# Antibody substitutions at a loop on a Nocardioides cupin

The binder, an antibody Fv, covers a long loop near the N-terminus of a cupin domain-containing protein from Nocardioides. This surface runs from glycines and a methionine into an acidic stretch, with an aspartate from a later loop nearby.

Target sequence: MEEPTYLPGLIGMLEPFEDKPRAQNVLVAQDAHVVLFEFAAGQTLHEHQAHHAVIVQCLAGHLRFEVGGAEHDLRPGDLIHLPPKLPHAVHALDDSTMTVTMLVAGER

Starting design: VH: EVQLVESGGGLVQPGGSLRLSCAASGFSVRKRAVHWVRQAPGKGLEWVAVVRGSRGVTNYADSVKGRFTISADTSKNTAYLQMNSLRAEDTAVYYCSRLYQTSSEEIWYWGQGTLVTVSS VL: DIQMTQSPSSLSASVGDRVTITCRASQDIGNYLAWYQQKPGKAPKLLIYSASTLQSGVPSRFSGSRSGTDFTLTISSLQPEDFATYYCQQHLSDGLGITFGQGTKVEIK

Folding the sequences together gives this model.
């Protein structure tokens, strides 16, 4: 039986690289993985795709998502869901904290 | 260009106090960790403390816990090391330093150091 | 605190010699280990980071390796400018816990 996990204080937990965002797995559970990203203003996570469906949340700052030919601004409290293998890119307009929750349930 | 300038060292009696300053330029002490590292005469390097202002993150070496306090003033882009209950073994050159880390490089920037002498 | 045990504390060598310096960590630190060179009156200079990655601008005669909690700095052919004191340094992934080894002084024979 998996125990609950408590993660206090995600905003500002990581220090970004000088030339790219820093990412760290902060939760690995049976049904979900959470990756924390920290961006300095102007940094970009270039176009890529994930094997799993993901929920992306902005915890602080201002992010611009490019996906499916459209742009979406994510501010604190905003959320975007991406289906598996959908190419997307992320650009930080301000110093930003972002979580990516990977939905790994049903994969064996 | 990253620069770190220490100040505030001097001669102090055992049990006394001293506050060191690390004025930073080329990066933000709010966003980037600043460390204090000391080197006693003829001895090796000893890490002392770290601060990053964005979260109030601090940590200390066991040898200084409870006596030293590190802080950051983001408006002055300066880190401070408040040293209380000083002992003779705290005599050292105190450096502030900062890790500059990219996808391909790791560079520790060091200041020139400030001498603290604890002596009767 | 993580202890870093560095050896030897000093060594004497001639120009052209192969020099090996070791550090042992008291617990698993992964590859979070760096090697520094320090000359008298100067701040330390980074040589190797992530256990084995050579810092930009550092001569290729310097190399680092890891076996478990044992880490090695090697100078393949010692040069006159390499007479200095060398330190290993561990840091956790976000840089908030740092420990140095005691240092190894490399002297001319």
């Amino acid at each position: 039986m998996e125990e609950p996990t408590y993660l206090p204080g995600l905003i500002g937990m990581l220090e970004p690289f000088e030339d790219k965002p820093r990412a760290q797995n902060v939760l690995v559970a049976q049904d979900a993985h959470v990756v924390l990203f920290e961006f300095a203003a102007g940094q970009t996570l270039h176009e890529h795709q994930a094997h799993h469906a993901v929920i992306v949340q902005c915890l602080a700052g201002h992010l611009r998502f490019e996906v499916g030919g459209a742009e979406h601004d994510l501010r604190p409290g905003d959320l975007i869901h991406l289906p598996p293998k959908l190419p997307h890119a992320v650009h930080a307009l301000d110093d930003s904290t972002m979580t990516v929750t990977m939905l790994v349930a049903g994969e064996r | 260009e990253v620069q770190l300038v220490e100040s505030g060292g001097g001669l102090v009696q055992p049990g006394g106090s001293l506050r060191l300053s690390c004025a930073a330029s080329g990066f933000s002490v709010r966003k980037r960790a600043v460390h204090w590292v000391r080197q006693a005469p003829g001895k090796g390097l000893e890490w002392v403390a770290v601060v990053r202002g964005s979260r109030g993150v601090t940590n200390y070496a066991d040898s200084v816990k409870g006596r030293f306090t590190i802080s950051a003033d983001t408006s002055k882009n300066t880190a401070y090391l408040q040293m209380n209950s000083l002992r003779a073994e705290d005599t050292a050159v105190y450096y502030c330093s900062r890790l500059y880390q990219t996808s391909s490089e790791e560079i520790w920037y060091w200041g020139q150091g400030t001498l603290v002498t604890v002596s009767s | 605190d993580i202890q870093m045990t560095q050896s030897p504390s000093s060594l004497s060598a001639s120009v052209g010699d192969r020099v090996t310096i070791t550090c042992r960590a008291s617990q698993d630190i992964g590859n979070y280990l760096a090697w520094y060179q320090q000359k008298p009156g100067k701040a330390p200079k980074l040589l190797i980071y992530s256990a084995s990655t050579l810092q930009s601008g550092v001569p290729s005669r310097f190399s680092g390796s890891r076996s478990g909690t044992d880490f090695t700095l090697t100078i393949s052919s010692l040069q006159p400018e390499d007479f200095a004191t060398y330190y290993c340094q561990q840091h956790l992934s976000d840089g908030l816990g740092i420990t140095f080894g005691q240092g190894t002084k490399v002297e001319i024979k």

All structures and effects on binding here are computational predictions, not measurements. Numbering is sequential along each chain, and binder residues are marked VH or VL. Initially, the VH CDRs hold the target, with basic side chains meeting its Glu15, Glu18 and Asp95. Each round is compared with the working design, the best one so far.

## Round 1: VH Arg55Gly/Arg98Lys/Tyr100Leu

VH Arg55 in CDR-H2 hydrogen-bonds to the backbone of target Gly9 and lies against Gly9, Gly12 and Met13. In CDR-H3, VH Arg98 forms a salt bridge with target Glu18, and VH Tyr100 rests against that glutamate.

If we introduce these substitutions, predicted binding holds about steady, and the working design stays. VH Gly55 only grazes the target, while VH Lys98 and Leu100 preserve the contacts with target Glu18. Another cation and another bulky side chain seem adequate there.

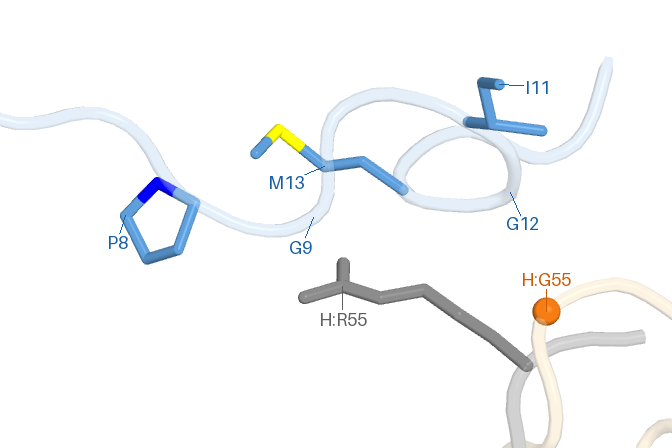
VH Arg55Gly near target Gly9, Gly12 and Met13, with the old side chain gray, the new one orange and target residues blue. Here and below, any dashes link polar atoms that lie close in one sampled model; only those that persist from model to model count as bonds in the text.

## Round 2: VH Arg30Lys/Ser54Thr/Arg55Leu

VH Arg30 in CDR-H1 pairs with target Asp95. VH Ser54 brushes target Gly12, and VH Arg55 lies along the same glycine-rich stretch.

In this variant, predicted recognition of the target roughly equals that of the working design, so nothing is carried forward. VH Lys30 and Thr54 make no stable contact, and VH Leu55 leans on target Ile11. The lost polar contacts may matter little, or the new hydrophobic one may offset them.

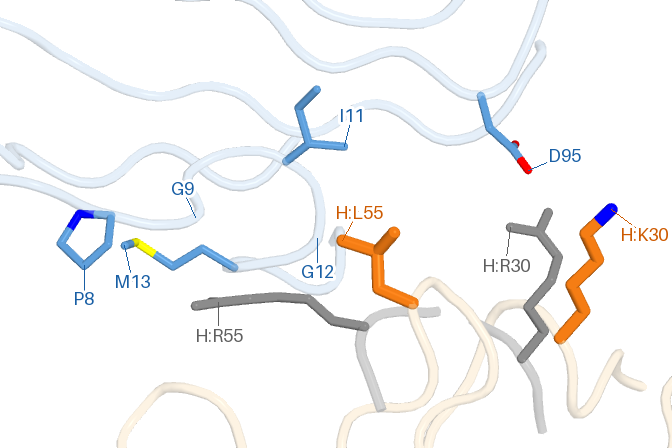
VH Arg55Leu and Arg30Lys with target Gly9, Ile11, Gly12, Met13 and Asp95.

## Round 3: VH Ser54Gly and VL Gly95Leu/Leu96Arg

VH Ser54 has only its glancing contact with target Gly12. In CDR-L3, neither VL Gly95 nor VL Leu96 engages the target consistently.

Taken together, these substitutions appear to favor modelled binding, and the variant becomes the working design. The pose shifts. VL Leu95 lies along target Gly12 through Glu15 and forms a backbone-to-backbone hydrogen bond with Met13. VL Arg96 bonds to the backbone of target Gly9 and rests against Gly9 and Met13. Elsewhere, VH Arg52 replaces VH Arg30 as the partner of target Asp95.

The likely gain is the recruitment of CDR-L3, where leucine offers nonpolar surface that glycine lacks, although no substitution is tested alone.

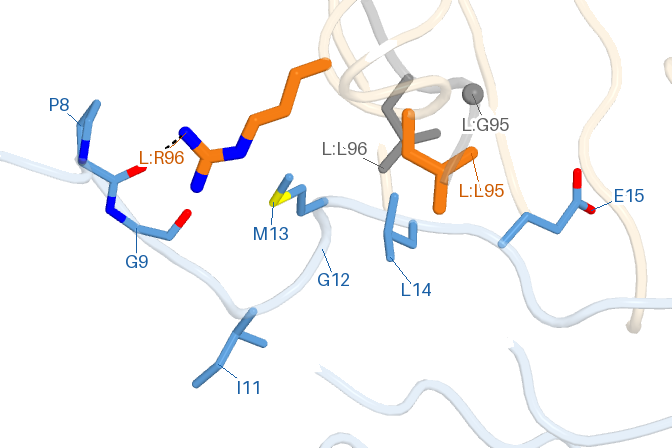
VL Gly95Leu/Leu96Arg beside target Gly9 and Gly12 through Glu15, with the old binder laid onto the new pose.

## Round 4: VH Arg32Lys and VL Asp94Tyr

VH Arg32 in CDR-H1 lies against target Glu15, Pro16 and Glu18, pairs with Glu18 and bonds to the backbone of Pro16 and Phe17. VL Asp94 pairs with target Arg22 and bonds to the backbone of Met13 and Glu15, despite that glutamate's like charge.

In summary, the predicted direction for binding is downward, and the working design stands. VH Lys32 keeps the salt bridge but loses the backbone bonds, while VL Tyr94 merely skims target Glu15. Lysine lacks arginine's broad array of hydrogen-bond donors and tyrosine lacks aspartate's charge, so either could be responsible.

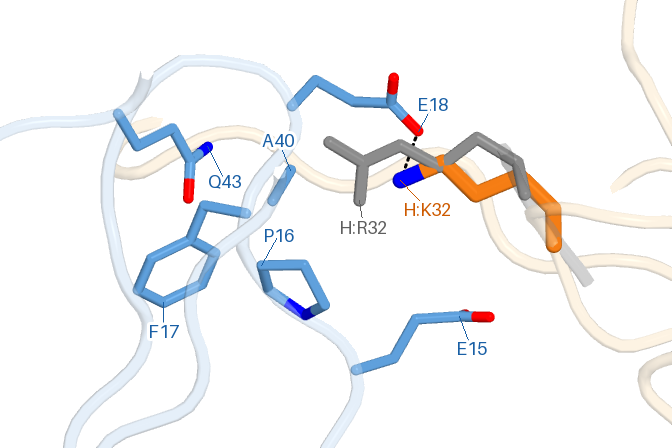
VH Arg32Lys with target Glu15, Pro16, Phe17 and Glu18.

## Round 5: VH Arg32Ser/Thr102Phe

VH Arg32 spans target Glu15 through Glu18, and VH Thr102 in CDR-H3 sits against target Asp19.

Were the binder to take on this pair, the expected result would be a large loss of binding, so it is dropped. The model cannot place the variant reliably, leaving its contacts unknown. Serine probably lacks the reach and charge for the acidic loop, and phenylalanine may fit poorly beside the aspartate.

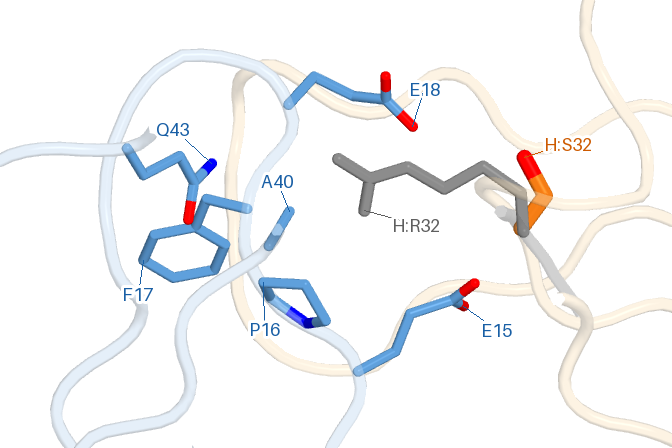
VH Arg32Ser near target Glu15 through Glu18, with the variant laid onto the earlier design's pose.

## Round 6: VH Arg52Lys/Leu99Ile and VL Leu92Tyr

VH Arg52 in CDR-H2 touches target Pro16 and pairs with Asp95. VH Leu99 grazes target Glu15, and the backbone of VL Leu92 bonds to target Gln24.

If we introduce this set, we see essentially unchanged binding in the prediction, and it is not adopted. VH Lys52 loses the salt bridge, and VH Ile99 remains marginal. VL Tyr92 keeps the backbone bond and adds packing against target Met13 and Gln24, so gains and losses may cancel.

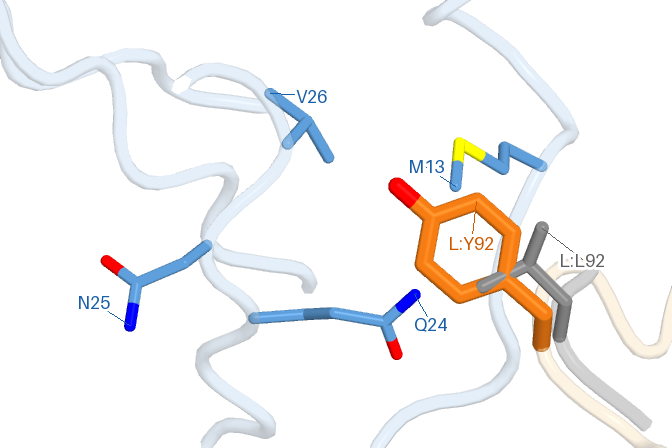
VL Leu92Tyr with target Met13, Gln24, Asn25 and Val26.

## Round 7: VH Ala33Lys and VL Leu92Gln

Both original residues hydrogen-bond through their backbones, VH Ala33 to target Glu15 and VL Leu92 to target Gln24.

In this variant, computed recognition is poorer than in the working design, which is retained. Both bonds disappear. VH Lys33 presses against target Glu15 without forming a salt bridge, and VL Gln92 disengages. A long side chain replacing alanine may obstruct the backbone's approach despite its complementary charge, though the glutamine could also contribute.

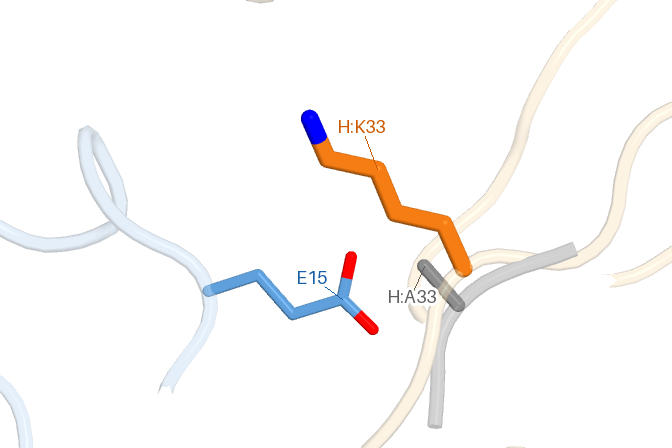
VH Ala33Lys beside target Glu15.

## Round 8: VH Arg55Lys and VL Tyr32Phe

In the current pose, VH Arg55 bonds to the backbone of target Asp95. VL Tyr32 in CDR-L1 rests against target Gln24.

The predicted direction for binding with this pair is downward, and neither substitution is kept. VH Lys55 has no lasting contact, and VL Phe32 only brushes target Arg22. Although conservative, both changes reduce hydrogen-bonding capacity. VH Arg55 seemed dispensable earlier, so either its role has grown with the new pose or the missing tyrosine hydroxyl matters.

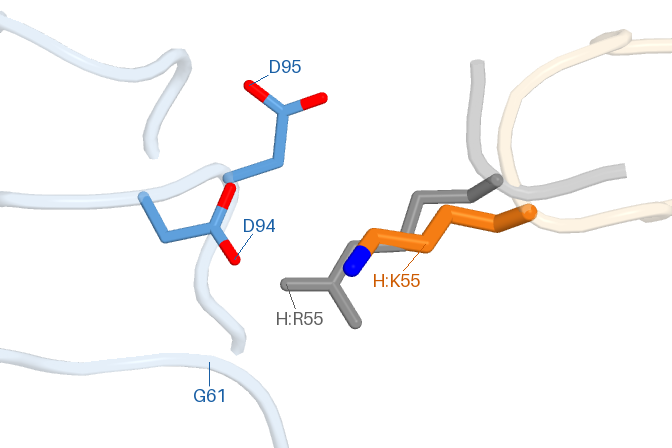
VH Arg55Lys near target Gly61, Asp94 and Asp95.

## Round 9: VH Val57Met/Leu99Trp and VL Tyr32Phe

VH Val57 and Leu99 lightly touch target Gly12 and Glu15, respectively, while VL Tyr32 meets target Gln24.

Were the binder to take on these changes, predicted binding would fall sharply, so the working design remains. VH Met57 settles against target Ile11 and Gly12, but VH Trp99 and VL Phe32 hardly reach the target. The salt bridge from VH Arg52 and the backbone bond from VL Leu92 are lost. Tryptophan's bulk may disturb neighboring loops, adding to any cost of VL Tyr32Phe.

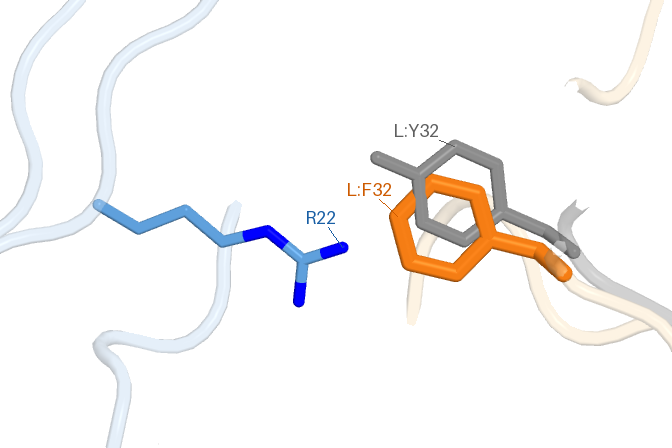
VL Tyr32Phe beside target Arg22, with the old binder laid onto the new pose.

## Round 10: VH Thr102Trp and VL Leu95Lys/Arg96Val

VH Thr102 contacts target Asp19, while VL Leu95 and Arg96 cover target Met13 and bond to the loop's backbone.

As a group, these substitutions appear to strongly disfavor modelled binding and are discarded. No trustworthy arrangement of the complex emerges. Plausibly, lysine puts charge on a nonpolar patch, valine cannot replace arginine's hydrogen bonding, and tryptophan crowds CDR-H3.

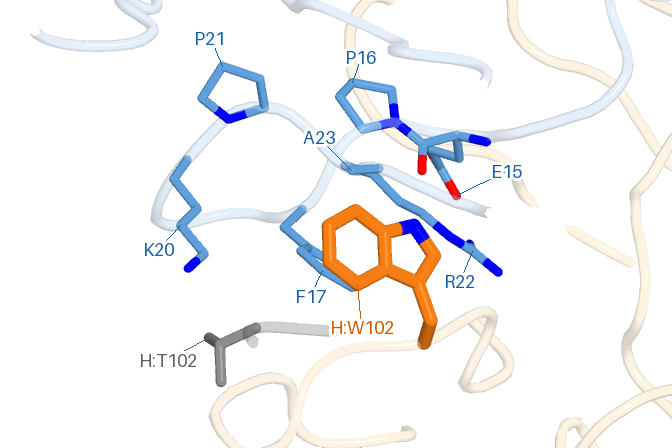
VH Thr102Trp near target Phe17, Lys20, Pro21 and Arg22, with the variant laid onto the earlier design's pose.

## Round 11: VH Gly53His and VL Ser93Tyr

VH Gly53 in CDR-H2 has no regular partner on the target. VL Ser93 in CDR-L3 touches target Met13.

If we introduce this pair, we see tighter predicted binding, and both join the working design. VL Tyr93 stays against target Met13, where an aromatic ring may offer methionine a broader surface. VH His53 makes no stable contact, so any contribution is probably indirect. VH Ala33 gains packing against target Glu15 and VH Arg52 a salt bridge to it, while VL Asp94 loses its backbone bond to target Met13.

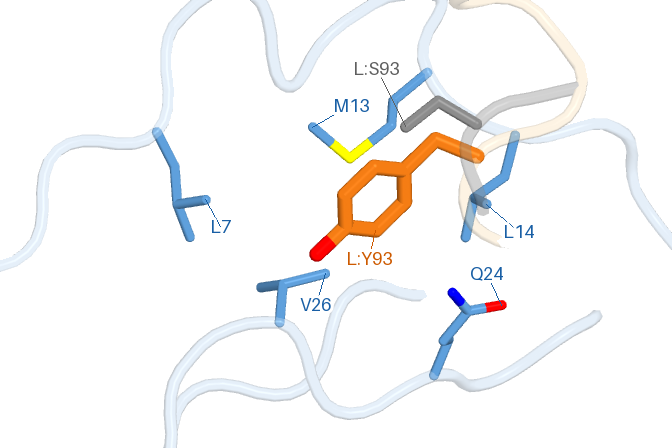
VL Ser93Tyr with target Leu7, Met13, Leu14, Gln24 and Val26.

## Round 12: VL Tyr93Phe/Leu95Phe

VL Tyr93 rests on target Met13, and VL Leu95 runs along target Gly12 through Glu15.

In this variant, recognition is predicted to be poorer than in the working design, and it is set aside. Both phenylalanines keep their predecessors' contacts, so the local interactions do not explain the decline. Small rearrangements may matter, since VH Ala33 and Arg52 give up their newly gained contacts with target Glu15.

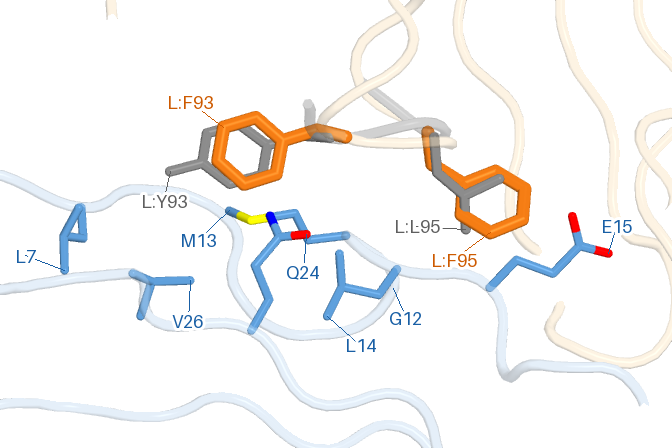
VL Tyr93Phe/Leu95Phe with target Gly12 through Glu15, Gln24 and Val26.

## Round 13: VH Ser103Thr and VL Tyr93Lys

VH Ser103 in CDR-H3 fits against target Phe17 and Lys20 and bonds to Asp19 through both backbone and side chain. VL Tyr93 covers target Met13.

Taken as a pair, the substitutions appear roughly neutral for computed binding and are not carried forward. VH Thr103 keeps the packing but loses the hydrogen bonds, perhaps offset by a new salt bridge from VH Arg52 to target Glu38. VL Lys93 still contacts target Met13, suggesting that a long aliphatic stem can stand in for a ring.

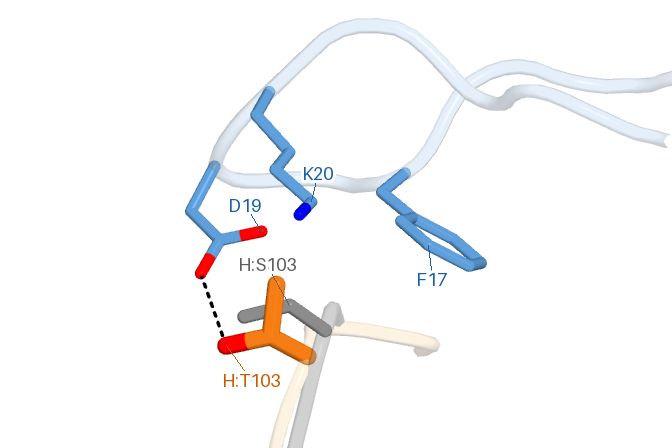
VH Ser103Thr with target Phe17, Asp19 and Lys20.

## Round 14: VH Gly54Ser/Glu106Gln

Neither VH Gly54 in CDR-H2 nor VH Glu106 in CDR-H3 has a persistent target contact. The first substitution restores the starting serine.

In summary, predicted binding moves upward, and this variant becomes the working design. VH Ser54 now hydrogen-bonds to target Asp95, a partner it lacked in the starting pose. VH Arg52 trades target Glu15 for Glu38 and rests against Pro16. VH Gln106 stays out of contact, but removing a negative charge may ease the approach to an acidic surface. Either substitution could supply the gain.

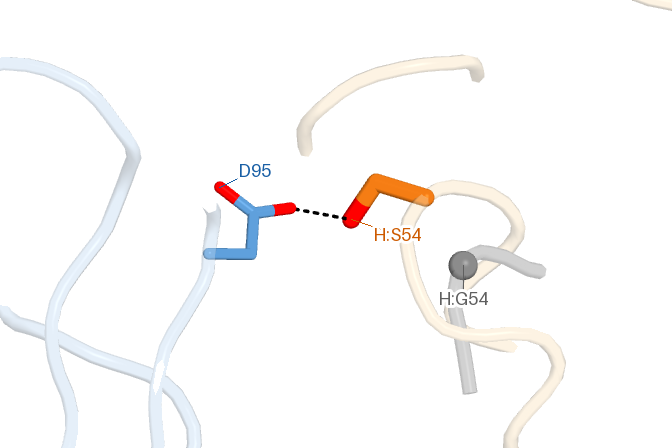
VH Gly54Ser beside target Asp95.

## Round 15: VH Arg32Lys and VL Leu95Trp

VH Arg32 now pairs with target Glu15 and Glu18 and bonds to the backbone of Pro16. VL Leu95 still follows target Gly12 through Glu15, with its backbone bond to Met13.

Were the binder to take on these substitutions, the expected loss of binding would be large, so the working design is unchanged. VH Lys32 pairs only with target Glu18, VL Trp95 moves toward target Gly9, and both lose their bonds to the target backbone. VH Arg52 and Ser54 also release target Asp95. The bulky indole probably disrupts the close fit, compounding any cost of the lysine.

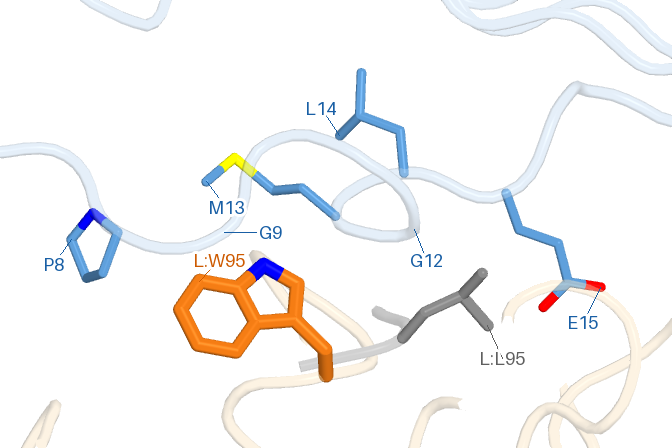
VL Leu95Trp with target Pro8, Gly9 and Gly12 through Glu15.

## The resulting design and what the target favors

The best design overall comes from round 14. It differs from the start by VH Gly53His/Glu106Gln and VL Ser93Tyr/Gly95Leu/Leu96Arg. Its predicted binding is far better than the starting design's, and its interface is modelled with confidence.

Final design: VH: EVQLVESGGGLVQPGGSLRLSCAASGFSVRKRAVHWVRQAPGKGLEWVAVVRHSRGVTNYADSVKGRFTISADTSKNTAYLQMNSLRAEDTAVYYCSRLYQTSSEQIWYWGQGTLVTVSS VL: DIQMTQSPSSLSASVGDRVTITCRASQDIGNYLAWYQQKPGKAPKLLIYSASTLQSGVPSRFSGSRSGTDFTLTISSLQPEDFATYYCQQHLYDLRGITFGQGTKVEIK

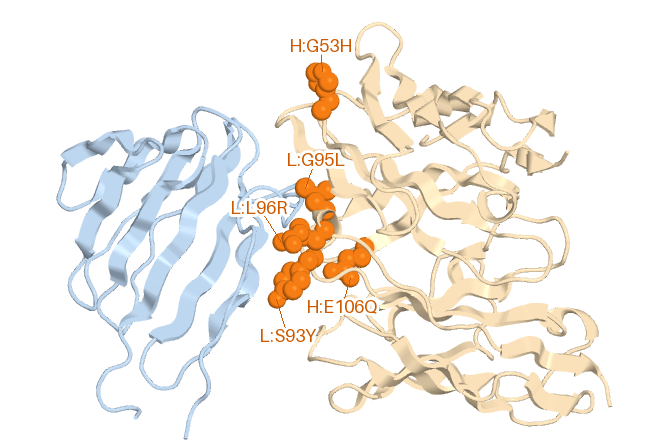
The whole final complex, with the target pale blue, the binder pale orange and side chains that differ from the start as orange spheres.

The predictions favor basic and hydrogen-bonding side chains over the target's acidic residues. Arginine at VH 32 engages target Glu15, Glu18 and the backbone between them, supported by a cation at VH 98. VH Arg52, Ser54 and Arg55 gather around target Asp95, with the arginines also reaching Glu38. Small residues at VH 33, 102 and 103 appear to suit the close approach to the loop.

Around target Met13, the predictions favor leucine at VL 95, arginine at VL 96 and a sizeable side chain such as tyrosine at VL 93. VL Tyr32 and Asp94 supply polar partners for target Arg22.

They argue against replacing VH Arg32, even with lysine, against aromatics or lysine at VL 95, against bulk at VH 33, 99 or 102, and against removing the VL Tyr32 hydroxyl or the VL Asp94 charge. Each of these preferences is inferred from substitutions made in combination.